The target was a Rap1a immunity protein domain-containing protein from Betaproteobacteria, and the sequence shown may be one domain of it: MPHIHRSHFTWNLLRAAAAALALGLACNAASAMTLREMRALEKSDKKQGENYINYFLVGAMEGALEAHNQAVRNGAKPSICLNGRRLEPHMARSLFDTELKRNVGVYEADMSVQLVIANALTTVYAC

The starting binder was an antibody Fv with these heavy and light variable domains: VH: QVQLQESGPGLVKPSQTLSLTCTVSAYSITGGVFWNWIRQHPGKGLEWIGYIDSRGSTNYNPSLKSRVTISRDTSKNQFSLKLSSVTAADTAVYYCAREGIQGFFDSWGQGTTLTVSS VL: DIQMTQSPSSLSASVGDRVTITCRASQNIRNYLAWYQQKPGKVPKPLIYSADMLQSGVPSRFSGSGSGTDFTLTISSLQPEDVATYFCHQDYSGDETFGAGTKLELK

Here is the predicted structure of the unmutated complex.
Amino acid sequence: MPHIHRSHFTWNLLRAAAAALALGLACNAASAMTLREMRALEKSDKKQGENYINYFLVGAMEGALEAHNQAVRNGAKPSICLNGRRLEPHMARSLFDTELKRNVGVYEADMSVQLVIANALTTVYAC
Amino acid sequence: QVQLQESGPGLVKPSQTLSLTCTVSAYSITGGVFWNWIRQHPGKGLEWIGYIDSRGSTNYNPSLKSRVTISRDTSKNQFSLKLSSVTAADTAVYYCAREGIQGFFDSWGQGTTLTVSS
Amino acid sequence: DIQMTQSPSSLSASVGDRVTITCRASQNIRNYLAWYQQKPGKVPKPLIYSADMLQSGVPSRFSGSGSGTDFTLTISSLQPEDVATYFCHQDYSGDETFGAGTKLELK
């Protein structure tokens, strides 16, 4: 069952089981939150949906940075250079929003939120 | 590059159902965007009616929700508006429009005038 | 529902004037605000999206500013072809709404 417009993050036991299955299939086609799903959640549940999205974006930003740091430790050329700066959790939303609004026609509804924030990091903190 | 064209009857009697179709060219209706209906009453402002997204999910203006159905036909690359139980207050120019993920209407049809007259 | 209050409802200005049109949202809409221009007898045309981003092909004399609840469309030097009605629009909520419009005329 693909993504549904009514909600994605407030999940019962079935969704906990789906999350465990997605972790087991991470190398195949594990579903990331899409831009459509993010906007639908914001639009349908303003306070709770916005909080979920903000926390998700923090996790996505921190995960992208750690994945980048791991790649650099394994020999990749750096593409994110913080130059002593610390990424604060509240910056995740601003990075995401700026990347999205500056790139009309680049991002479509079925692209992942992770893609947007990873691109934002490499753009804002380019080496 | 994307083009939208409204079509419909022009004149509808009170209590009937208005039915309009938007034909989309140079872009697939299943693309990752939102397909909207918007209307403008004579000499007045714009009123959002609702949208259907690329997966068929709909969202409607609460003031019209009980009378509105938006649907799509992916084989014809079209989406449609049905508005039931029309009255003279539904007389307007009806536009279809594409809304990207940034949340603005980047392409509009030319509009079609609908008159509700007894 | 998020109400969008535009002001003024109409104004007259001379060529070369700086024109300011405002839009106020009844609640915080972040930057989910767009401006549209509708010339007489024509379809609306997007000018500004995400509160301050100029749409491709729109003259640089147009600019947008604001966030949260208070937003402004500015024309730095009015031209004759700018005679139009201007609408703001929010897409923050699932119940999208437009302002009532501002009719701009030449003196």
């Amino acid at each position: 069952m693909p993504h549904i417009h009514r909600s994605h993050f407030t999940w019962n036991l079935l969704r906990a089981a789906a999350a465990a299955l997605a972790l087991g299939l991470a190398c195949n086609a594990a579903s990331a939150m899409t831009l459509r799903e993010m906007r639908a959640l914001e639009k349908s549940d303003k306070k709770q949906g916005e909080n979920y999205i903000n926390y998700f974006l923090v996790g996505a930003m921190e995960g992208a940075l750690e994945a980048h740091n791991q790649a650099v430790r394994n020999g990749a050329k750096p593409s994110i250079c913080l130059n002593g700066r610390r990424l604060e959790p509240h910056m995740a939303r601003s990075l995401f929003d700026t990347e999205l609004k500056r790139n009309v026609g680049v991002y479509e509804a079925d692209m992942s939120v992770q893609l947007v924030i990873a691109n934002a990091l490499t753009t804002v903190y380019a080496c | 590059q994307v083009q939208l064209q409204e079509s419909g009857p022009g004149l509808v009697k009170p209590s009937q159902t208005l039915s309009l179709t938007c034909t989309v060219s140079a872009y697939s209706i299943t693309g990752g965007v939102f397909w909207n209906w918007i209307r403008q009453h004579p000499g007045k402002g714009l009123e959002w009616i609702g949208y259907i997204d690329s997966r068929g999910s709909t969202n409607y203006n609460p003031s019209l929700k009980s009378r509105v159905t938006i649907s799509r036909d992916t084989s014809k690359n079209q989406f449609s508006l049905k508005l039931s139980s029309v009255t003279a207050a539904d007389t307007a120019v009806y536009y279809c429009a594409r809304e990207g993920i940034q949340g603005f209407f980047d392409s509009w049809g030319q509009g079609t005038t609908l008159t509700v007259s007894s | 529902d998020i109400q969008m209050t535009q002001s003024p409802s109409s104004l007259s200005a001379s060529v070369g004037d700086r024109v300011t049109i405002t839009c106020r949202a009844s609640q915080n809409i972040r930057n989910y605000l767009a401006w549209y221009q509708q010339k007489p007898g024509k379809v609306p045309k997007p000018l500004i999206y995400s509160a301050d981003m100029l749409q491709s092909g729109v003259p640089s004399r147009f600019s947008g500013s604001g966030s949260g609840t208070d937003f402004t469309l500015t024309i730095s030097s009015l031209q004759p072809e700018d005679v139009a009605t201007y609408f703001c629009h929010q897409d923050y909520s699932g119940d999208e709404t437009f302002g009532a419009g501002t009719k701009l005329e030449l003196k």

The site was largely helical and highly charged. One target stretch presented Leu35, Arg36, Arg39, Glu42, Lys43 and Glu50, and another ran from Arg93 through Asp97 and Lys101 into a loop carrying Val104 and Ala109. At the start, the heavy chain engaged Leu35, Arg36 and that loop, while the light chain formed salt bridges with Arg39, Lys43, Glu50, Asp97 and Lys101.

Numbering runs sequentially along each chain rather than following an antibody scheme. Binder residues are labelled heavy or light, and all others belong to the target. Every structure and binding effect here was computed, and would need experiments to confirm it.

## Trial 1: light 30 and 94

Changing light arginine 30 to glycine and light glycine 94 to alanine gave a variant predicted to bind worse than the starting design. In CDR-L1, light Arg30 had formed salt bridges with target Glu50 and Asp97, despite lying near the positive Arg93. Glycine kept no steady contact. Light Ala94 gained packing against Lys43, which probably could not repay the lost charge pairing. The starting design remained the current lead.

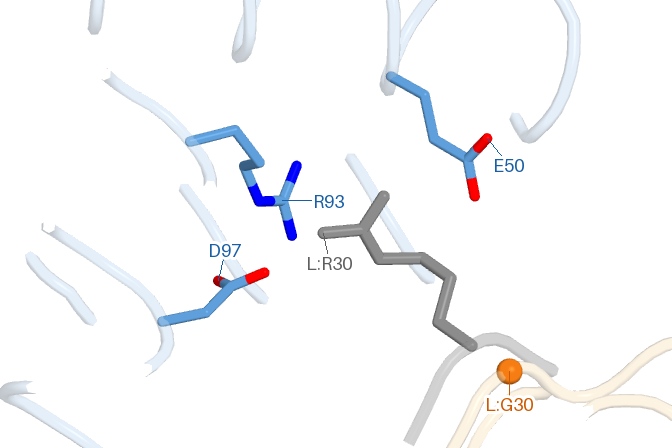
Light arginine 30 to glycine beside target Glu50, Arg93 and Asp97, with the old side chain gray, the new one orange and target residues blue. Dashes in these pictures mark polar contacts in a single prediction; some don't hold up in repeat predictions, and the text doesn't count them.

## Trial 2: heavy 31 and light 31

Heavy glycine 31 to serine, together with light asparagine 31 to isoleucine, was predicted to improve binding. Heavy Ser31 made a backbone hydrogen bond to target Arg36, where glycine had made no steady contact. Heavy Gly32 switched its backbone bond from Ala109 to Arg36, and heavy Phe34 gained packing on Arg39 and Ala40, although heavy Arg55 lost its salt bridge with Asp110.

Light Ile31 only grazed Asp97 and Lys101, much as asparagine had grazed Lys101. A reseated CDR-H1 may explain the gain, but neither substitution was tested alone. Both were carried forward.

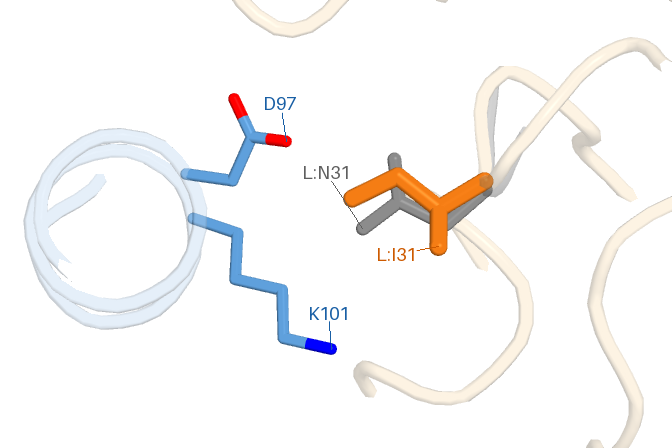
Light asparagine 31 to isoleucine, with target Asp97 and Lys101.

## Trial 3: heavy 34

With heavy phenylalanine 34 changed to glutamate, the design was predicted to bind worse. The ring had rested against target Arg39, Ala40 and Lys43. An acid might seem a natural partner for those basic residues, yet glutamate found no steady contact. CDR-H1 gained bonds to Glu108 and Ala109, while heavy Gly32 lost Arg36 and heavy Glu99 lost its salt bridge with Lys43. Arginine and lysine have long hydrocarbon stems, and this spot apparently needed a nonpolar surface against them. Phenylalanine stayed.

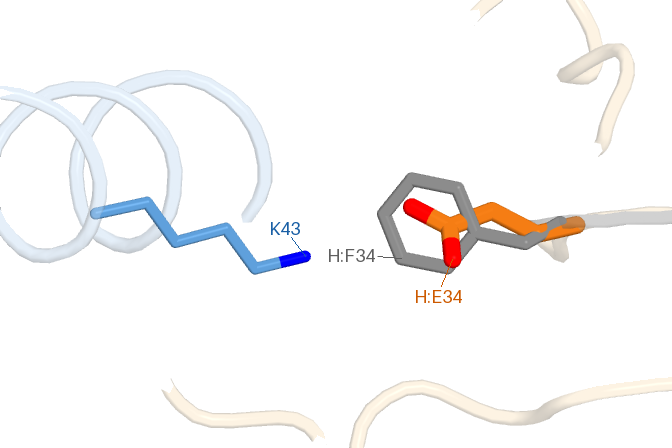
Heavy phenylalanine 34 to glutamate near target Lys43, with the old binder laid onto the new pose.

## Trial 4: light 31 and 53

Light isoleucine 31 to serine and light methionine 53 to leucine together weakened predicted binding. In CDR-L2, light Met53 had packed against target Lys101 and Arg102, whereas the shorter, branched leucine reached only Lys101. Light Ser31 lost isoleucine's faint touch on Asp97, and heavy Gln102 stopped packing on Val104. Reduced nonpolar contact was a plausible cause, with either substitution possibly responsible. Neither was kept.

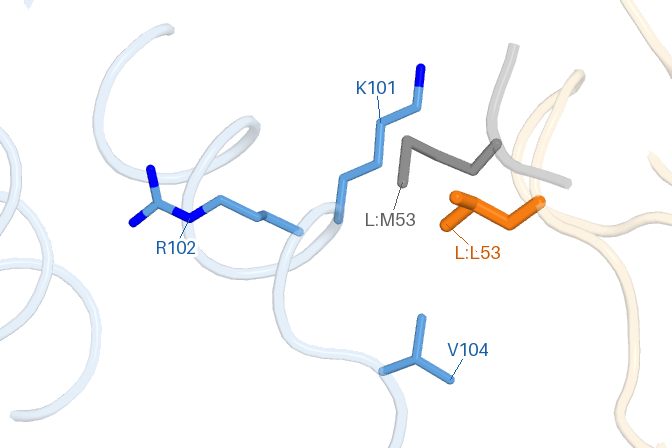
Light methionine 53 to leucine, with target Lys101, Arg102 and Val104.

## Trial 5: heavy 32 and light 93

A variant combining heavy glycine 32 to tyrosine with light serine 93 to threonine was predicted to bind far worse. Heavy Gly32 had hydrogen-bonded to target Arg36 through its backbone, but tyrosine merely brushed Arg36 and Ala109. Heavy Phe34 also lost packing on Ala40, and heavy Ile101 on Tyr107. Light Thr93 gained packing on Lys46, while light Tyr92 lost it on Glu50. The bulky ring may have kept CDR-H1 from lying close, though the pair could not be separated. The current lead stood.

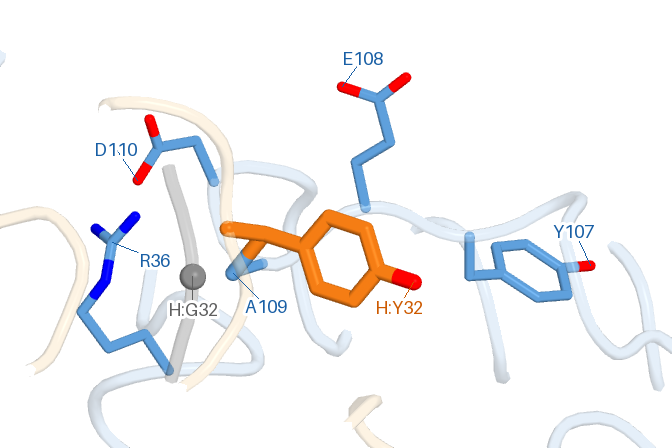
Heavy glycine 32 to tyrosine, with target Arg36, Tyr107, Glu108, Ala109 and Asp110.

## Trial 6: heavy 32 and 34

Predicted binding was far worse after heavy glycine 32 to glutamate and heavy phenylalanine 34 to tyrosine. The original residues had bonded to target Arg36 and packed across Arg39, Ala40 and Lys43, respectively. The variant could not be placed on the target with confidence, so its contacts offered no explanation. Crowding at heavy 32 would fit the previous trial, but the added hydroxyl at heavy 34 could also have mattered. Both were discarded.

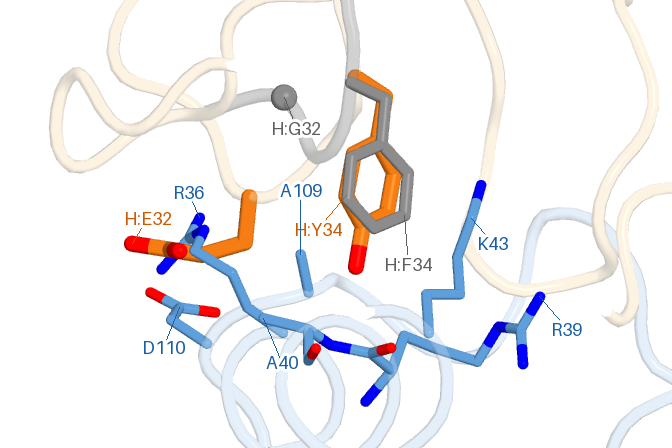
Heavy glycine 32 to glutamate and phenylalanine 34 to tyrosine, laid onto the earlier design's pose, with target Arg36, Arg39, Ala40, Lys43, Ala109 and Asp110.

## Trial 7: heavy 99

Heavy glutamate 99 to aspartate, in CDR-H3, was predicted to bind better. Both acids formed a salt bridge with target Lys43. Elsewhere, heavy Tyr51 lost packing on Lys43 and heavy Ile101 lost a backbone bond to Arg39, so the contacts did not explain the gain. Perhaps the shorter side chain held the same charge pair with less flexibility to give up. This variant became the current lead.

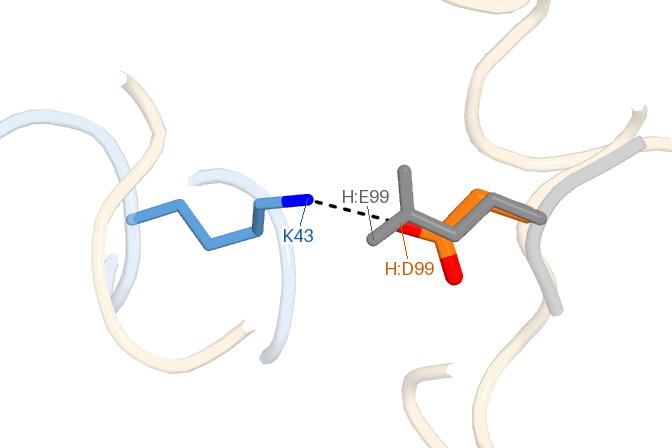
Heavy glutamate 99 to aspartate, with target Lys43.

## Trial 8: heavy 54 and light 30

Heavy serine 54 to alanine, paired with light arginine 30 to valine, was predicted to bind far worse. Without its hydroxyl, heavy 54 in CDR-H2 lost its hydrogen bond to target Arg36. Light Val30 replaced neither arginine's salt bridge with Glu50 nor its packing on Arg93, and CDR-L3 lost backbone bonds to Lys43 and Lys46. As in trial 1, the result suggested that light 30 needed reach and positive charge, although the missing hydroxyl may have shared the blame. The pair was dropped.

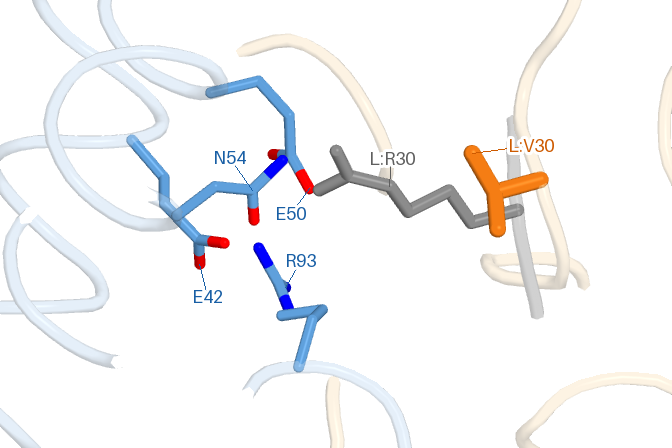
Light arginine 30 to valine, with target Glu42, Glu50, Asn54 and Arg93.

## Trial 9: light 32 and 92

Changing light tyrosine 32 to arginine and light tyrosine 92 to aspartate led to worse predicted binding. Light Tyr32 had packed on target Arg39 and hydrogen-bonded to Glu42 and Arg93. Arginine gained a salt bridge with Glu42 but sat near the like charges of Arg39 and Arg93. Light Tyr92 had packed against and bonded to Lys46 and Glu50, whereas aspartate only brought negative charge close to Glu50. Repulsion and lost packing at either position could account for the result. Both tyrosines were retained.

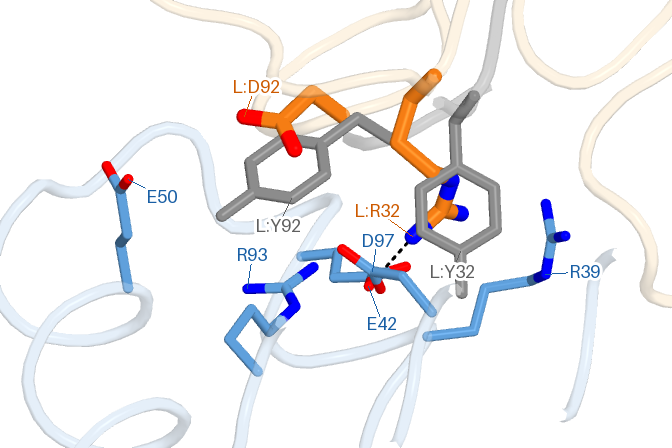
Light tyrosine 32 to arginine and tyrosine 92 to aspartate, with target Arg39, Glu42, Glu50, Arg93 and Asp97 and the old binder laid onto the new pose.

## Trial 10: heavy 32 and light 93

The design carrying heavy glycine 32 to aspartate and light serine 93 to asparagine was predicted to bind far worse. Heavy Asp32 packed on target Arg36 and Ala109 and formed a salt bridge with Arg36, while light Asn93 packed on Lys46. However, the backbone bonds from heavy 31 and 32 to Arg36 disappeared, as did light Tyr32's bond to Glu42.

Tyrosine, glutamate and aspartate at heavy 32 had now all accompanied large predicted losses. Each came with another substitution, but the pattern suggested that this loop depended on glycine's small size or backbone freedom. The current lead was unchanged.

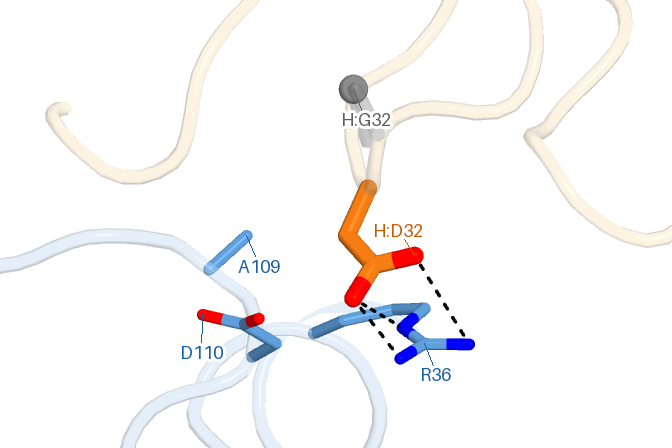
Heavy glycine 32 to aspartate, with target Arg36, Ala109 and Asp110.

## Trial 11: heavy 53

Heavy aspartate 53 to serine left predicted binding about the same. This CDR-H2 aspartate had paired with target Arg36 in the starting design but had no steady contact in the current lead. Serine had none either, which probably explained the indifference. Light Tyr32 gained packing on Glu42, but the substitution was not adopted here.

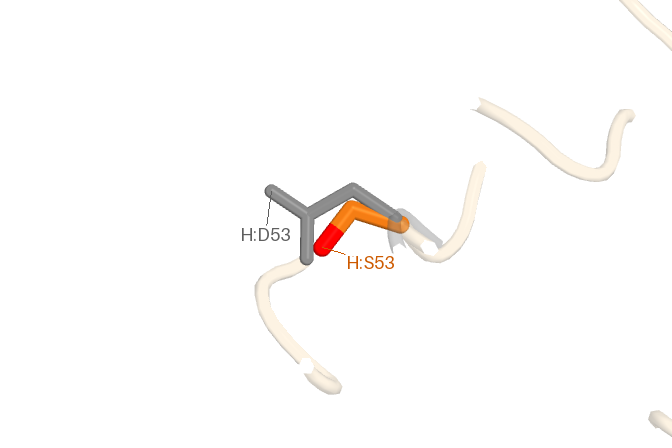
Heavy aspartate 53 to serine, with no target residue close enough to be drawn.

## Trial 12: heavy 53 and light 92

Heavy aspartate 53 to serine, now with light tyrosine 92 to lysine, was predicted to bind better. Heavy Ser53 again made no steady contact. Light Lys92 traded tyrosine's packing and hydrogen bonds at target Lys46 and Glu50 for a salt bridge with Glu50 and packing on Glu42. Nearby, light Arg30 gained a salt bridge with Glu42, and light Ser93 a hydrogen bond to Asp45.

Because the serine alone had been neutral, the gain most likely came from lysine. A positive charge appeared to suit this acidic patch, consistent with the aspartate result in trial 9. Both substitutions entered the current lead.

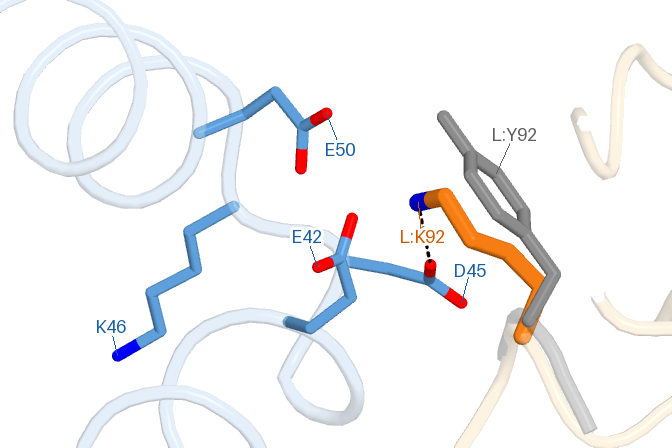
Light tyrosine 92 to lysine, with target Glu42, Asp45, Lys46 and Glu50.

## Trial 13: heavy 30 and 33

Heavy threonine 30 to isoleucine plus heavy valine 33 to glutamate was predicted to bind worse. Heavy Thr30 had only skimmed target Arg36, and isoleucine made no steady contact. Heavy Val33 had lightly touched Arg36, Arg39 and Ala109, while glutamate grazed Ala109 alone. Heavy Gly32 lost its backbone bond to Arg36, and light Lys92 its packing on Glu42. The original residues may have mattered more for shaping CDR-H1 than for direct contact, and both stayed.

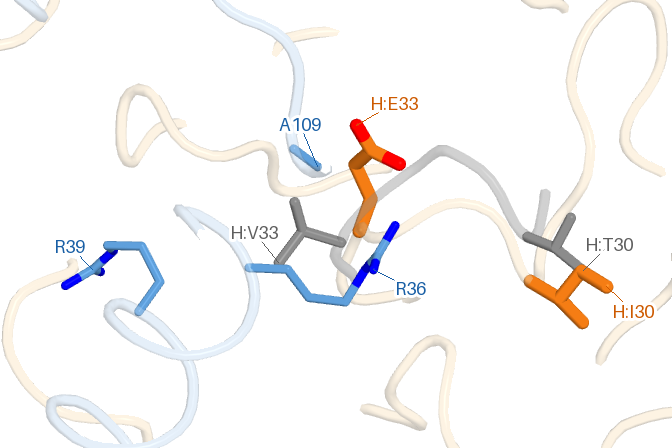
Heavy valine 33 to glutamate and threonine 30 to isoleucine, with target Arg36, Arg39 and Ala109.

## Trial 14: heavy 30 and light 32

Predicted binding was essentially unchanged by heavy threonine 30 to isoleucine with light tyrosine 32 to lysine. Heavy Ile30 brushed target Arg36 as threonine had, hinting that glutamate was the costlier substitution in trial 13. Light Lys32 gave up tyrosine's contacts with Arg39, Glu42 and Arg93 and lay near Arg39's like charge, and light Arg30 lost its bridge to Glu42. Meanwhile, heavy Asp99 gained a salt bridge with Arg39 and heavy Gly100 a backbone bond to it, perhaps offsetting the losses. Light Tyr32 therefore seemed replaceable in this setting, but the current lead was kept.

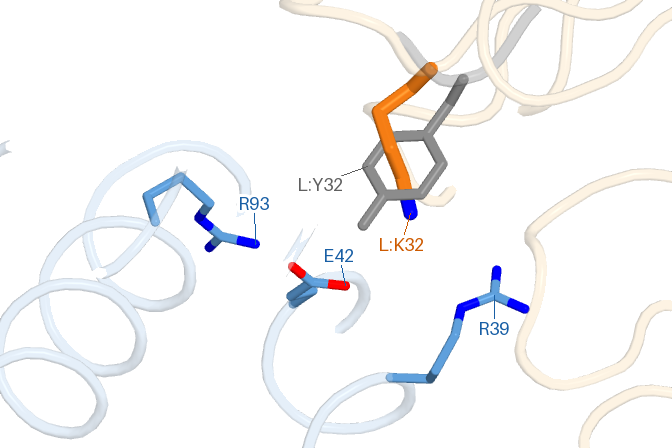
Light tyrosine 32 to lysine, with target Arg39, Glu42 and Arg93.

## The resulting design

The best design overall came from trial 12: VH: QVQLQESGPGLVKPSQTLSLTCTVSAYSITSGVFWNWIRQHPGKGLEWIGYISSRGSTNYNPSLKSRVTISRDTSKNQFSLKLSSVTAADTAVYYCARDGIQGFFDSWGQGTTLTVSS VL: DIQMTQSPSSLSASVGDRVTITCRASQNIRIYLAWYQQKPGKVPKPLIYSADMLQSGVPSRFSGSGSGTDFTLTISSLQPEDVATYFCHQDKSGDETFGAGTKLELK

It carried heavy Ser31, Ser53 and Asp99 with light Ile31 and Lys92. It was predicted to bind far better than the starting design, and its interface was modelled with confidence.

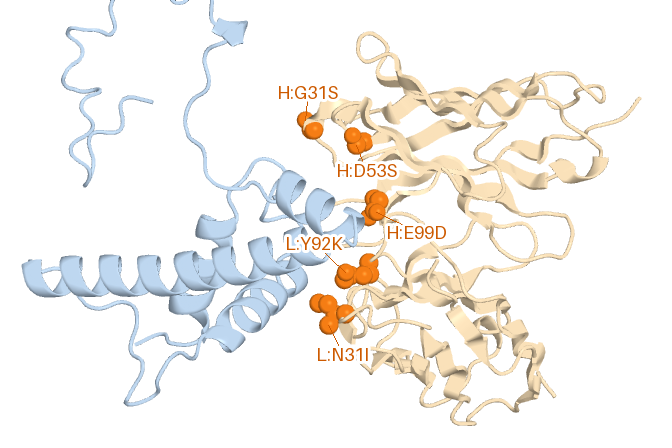
The whole final complex, with the target pale blue, the binder pale orange and the side chains that differ from the start as orange spheres.

## What this target wanted

The predictions favored charges matched to each patch. Long, positive side chains at light 30 and 92 served target Glu42, Glu50 and Asp97. Acids at heavy 99 and light 91 and 96 surrounded Lys43, with aspartate preferred at heavy 99. Light Asp91 also paired with Arg39 and light Asp52 with Lys101, although these light-chain acids were never varied.

Around target Arg36, the predictions favored backbone bonds from heavy Ser31 and Gly32, supported by the hydroxyl of heavy Ser54. They also favored nonpolar packing from heavy Phe34 across Arg39, Ala40 and Lys43, and probably from light Met53 along Lys101 and Arg102. Heavy Ile101 and Gln102, both untested, covered Leu35 and the Val104 loop.

The predictions argued against replacing heavy Gly32, putting acids at heavy 33, heavy 34 or light 92, and making light 30 short and neutral, though only the heavy 34 case was tested alone. A new salt bridge looked most useful when the surrounding packing and backbone bonds survived with it.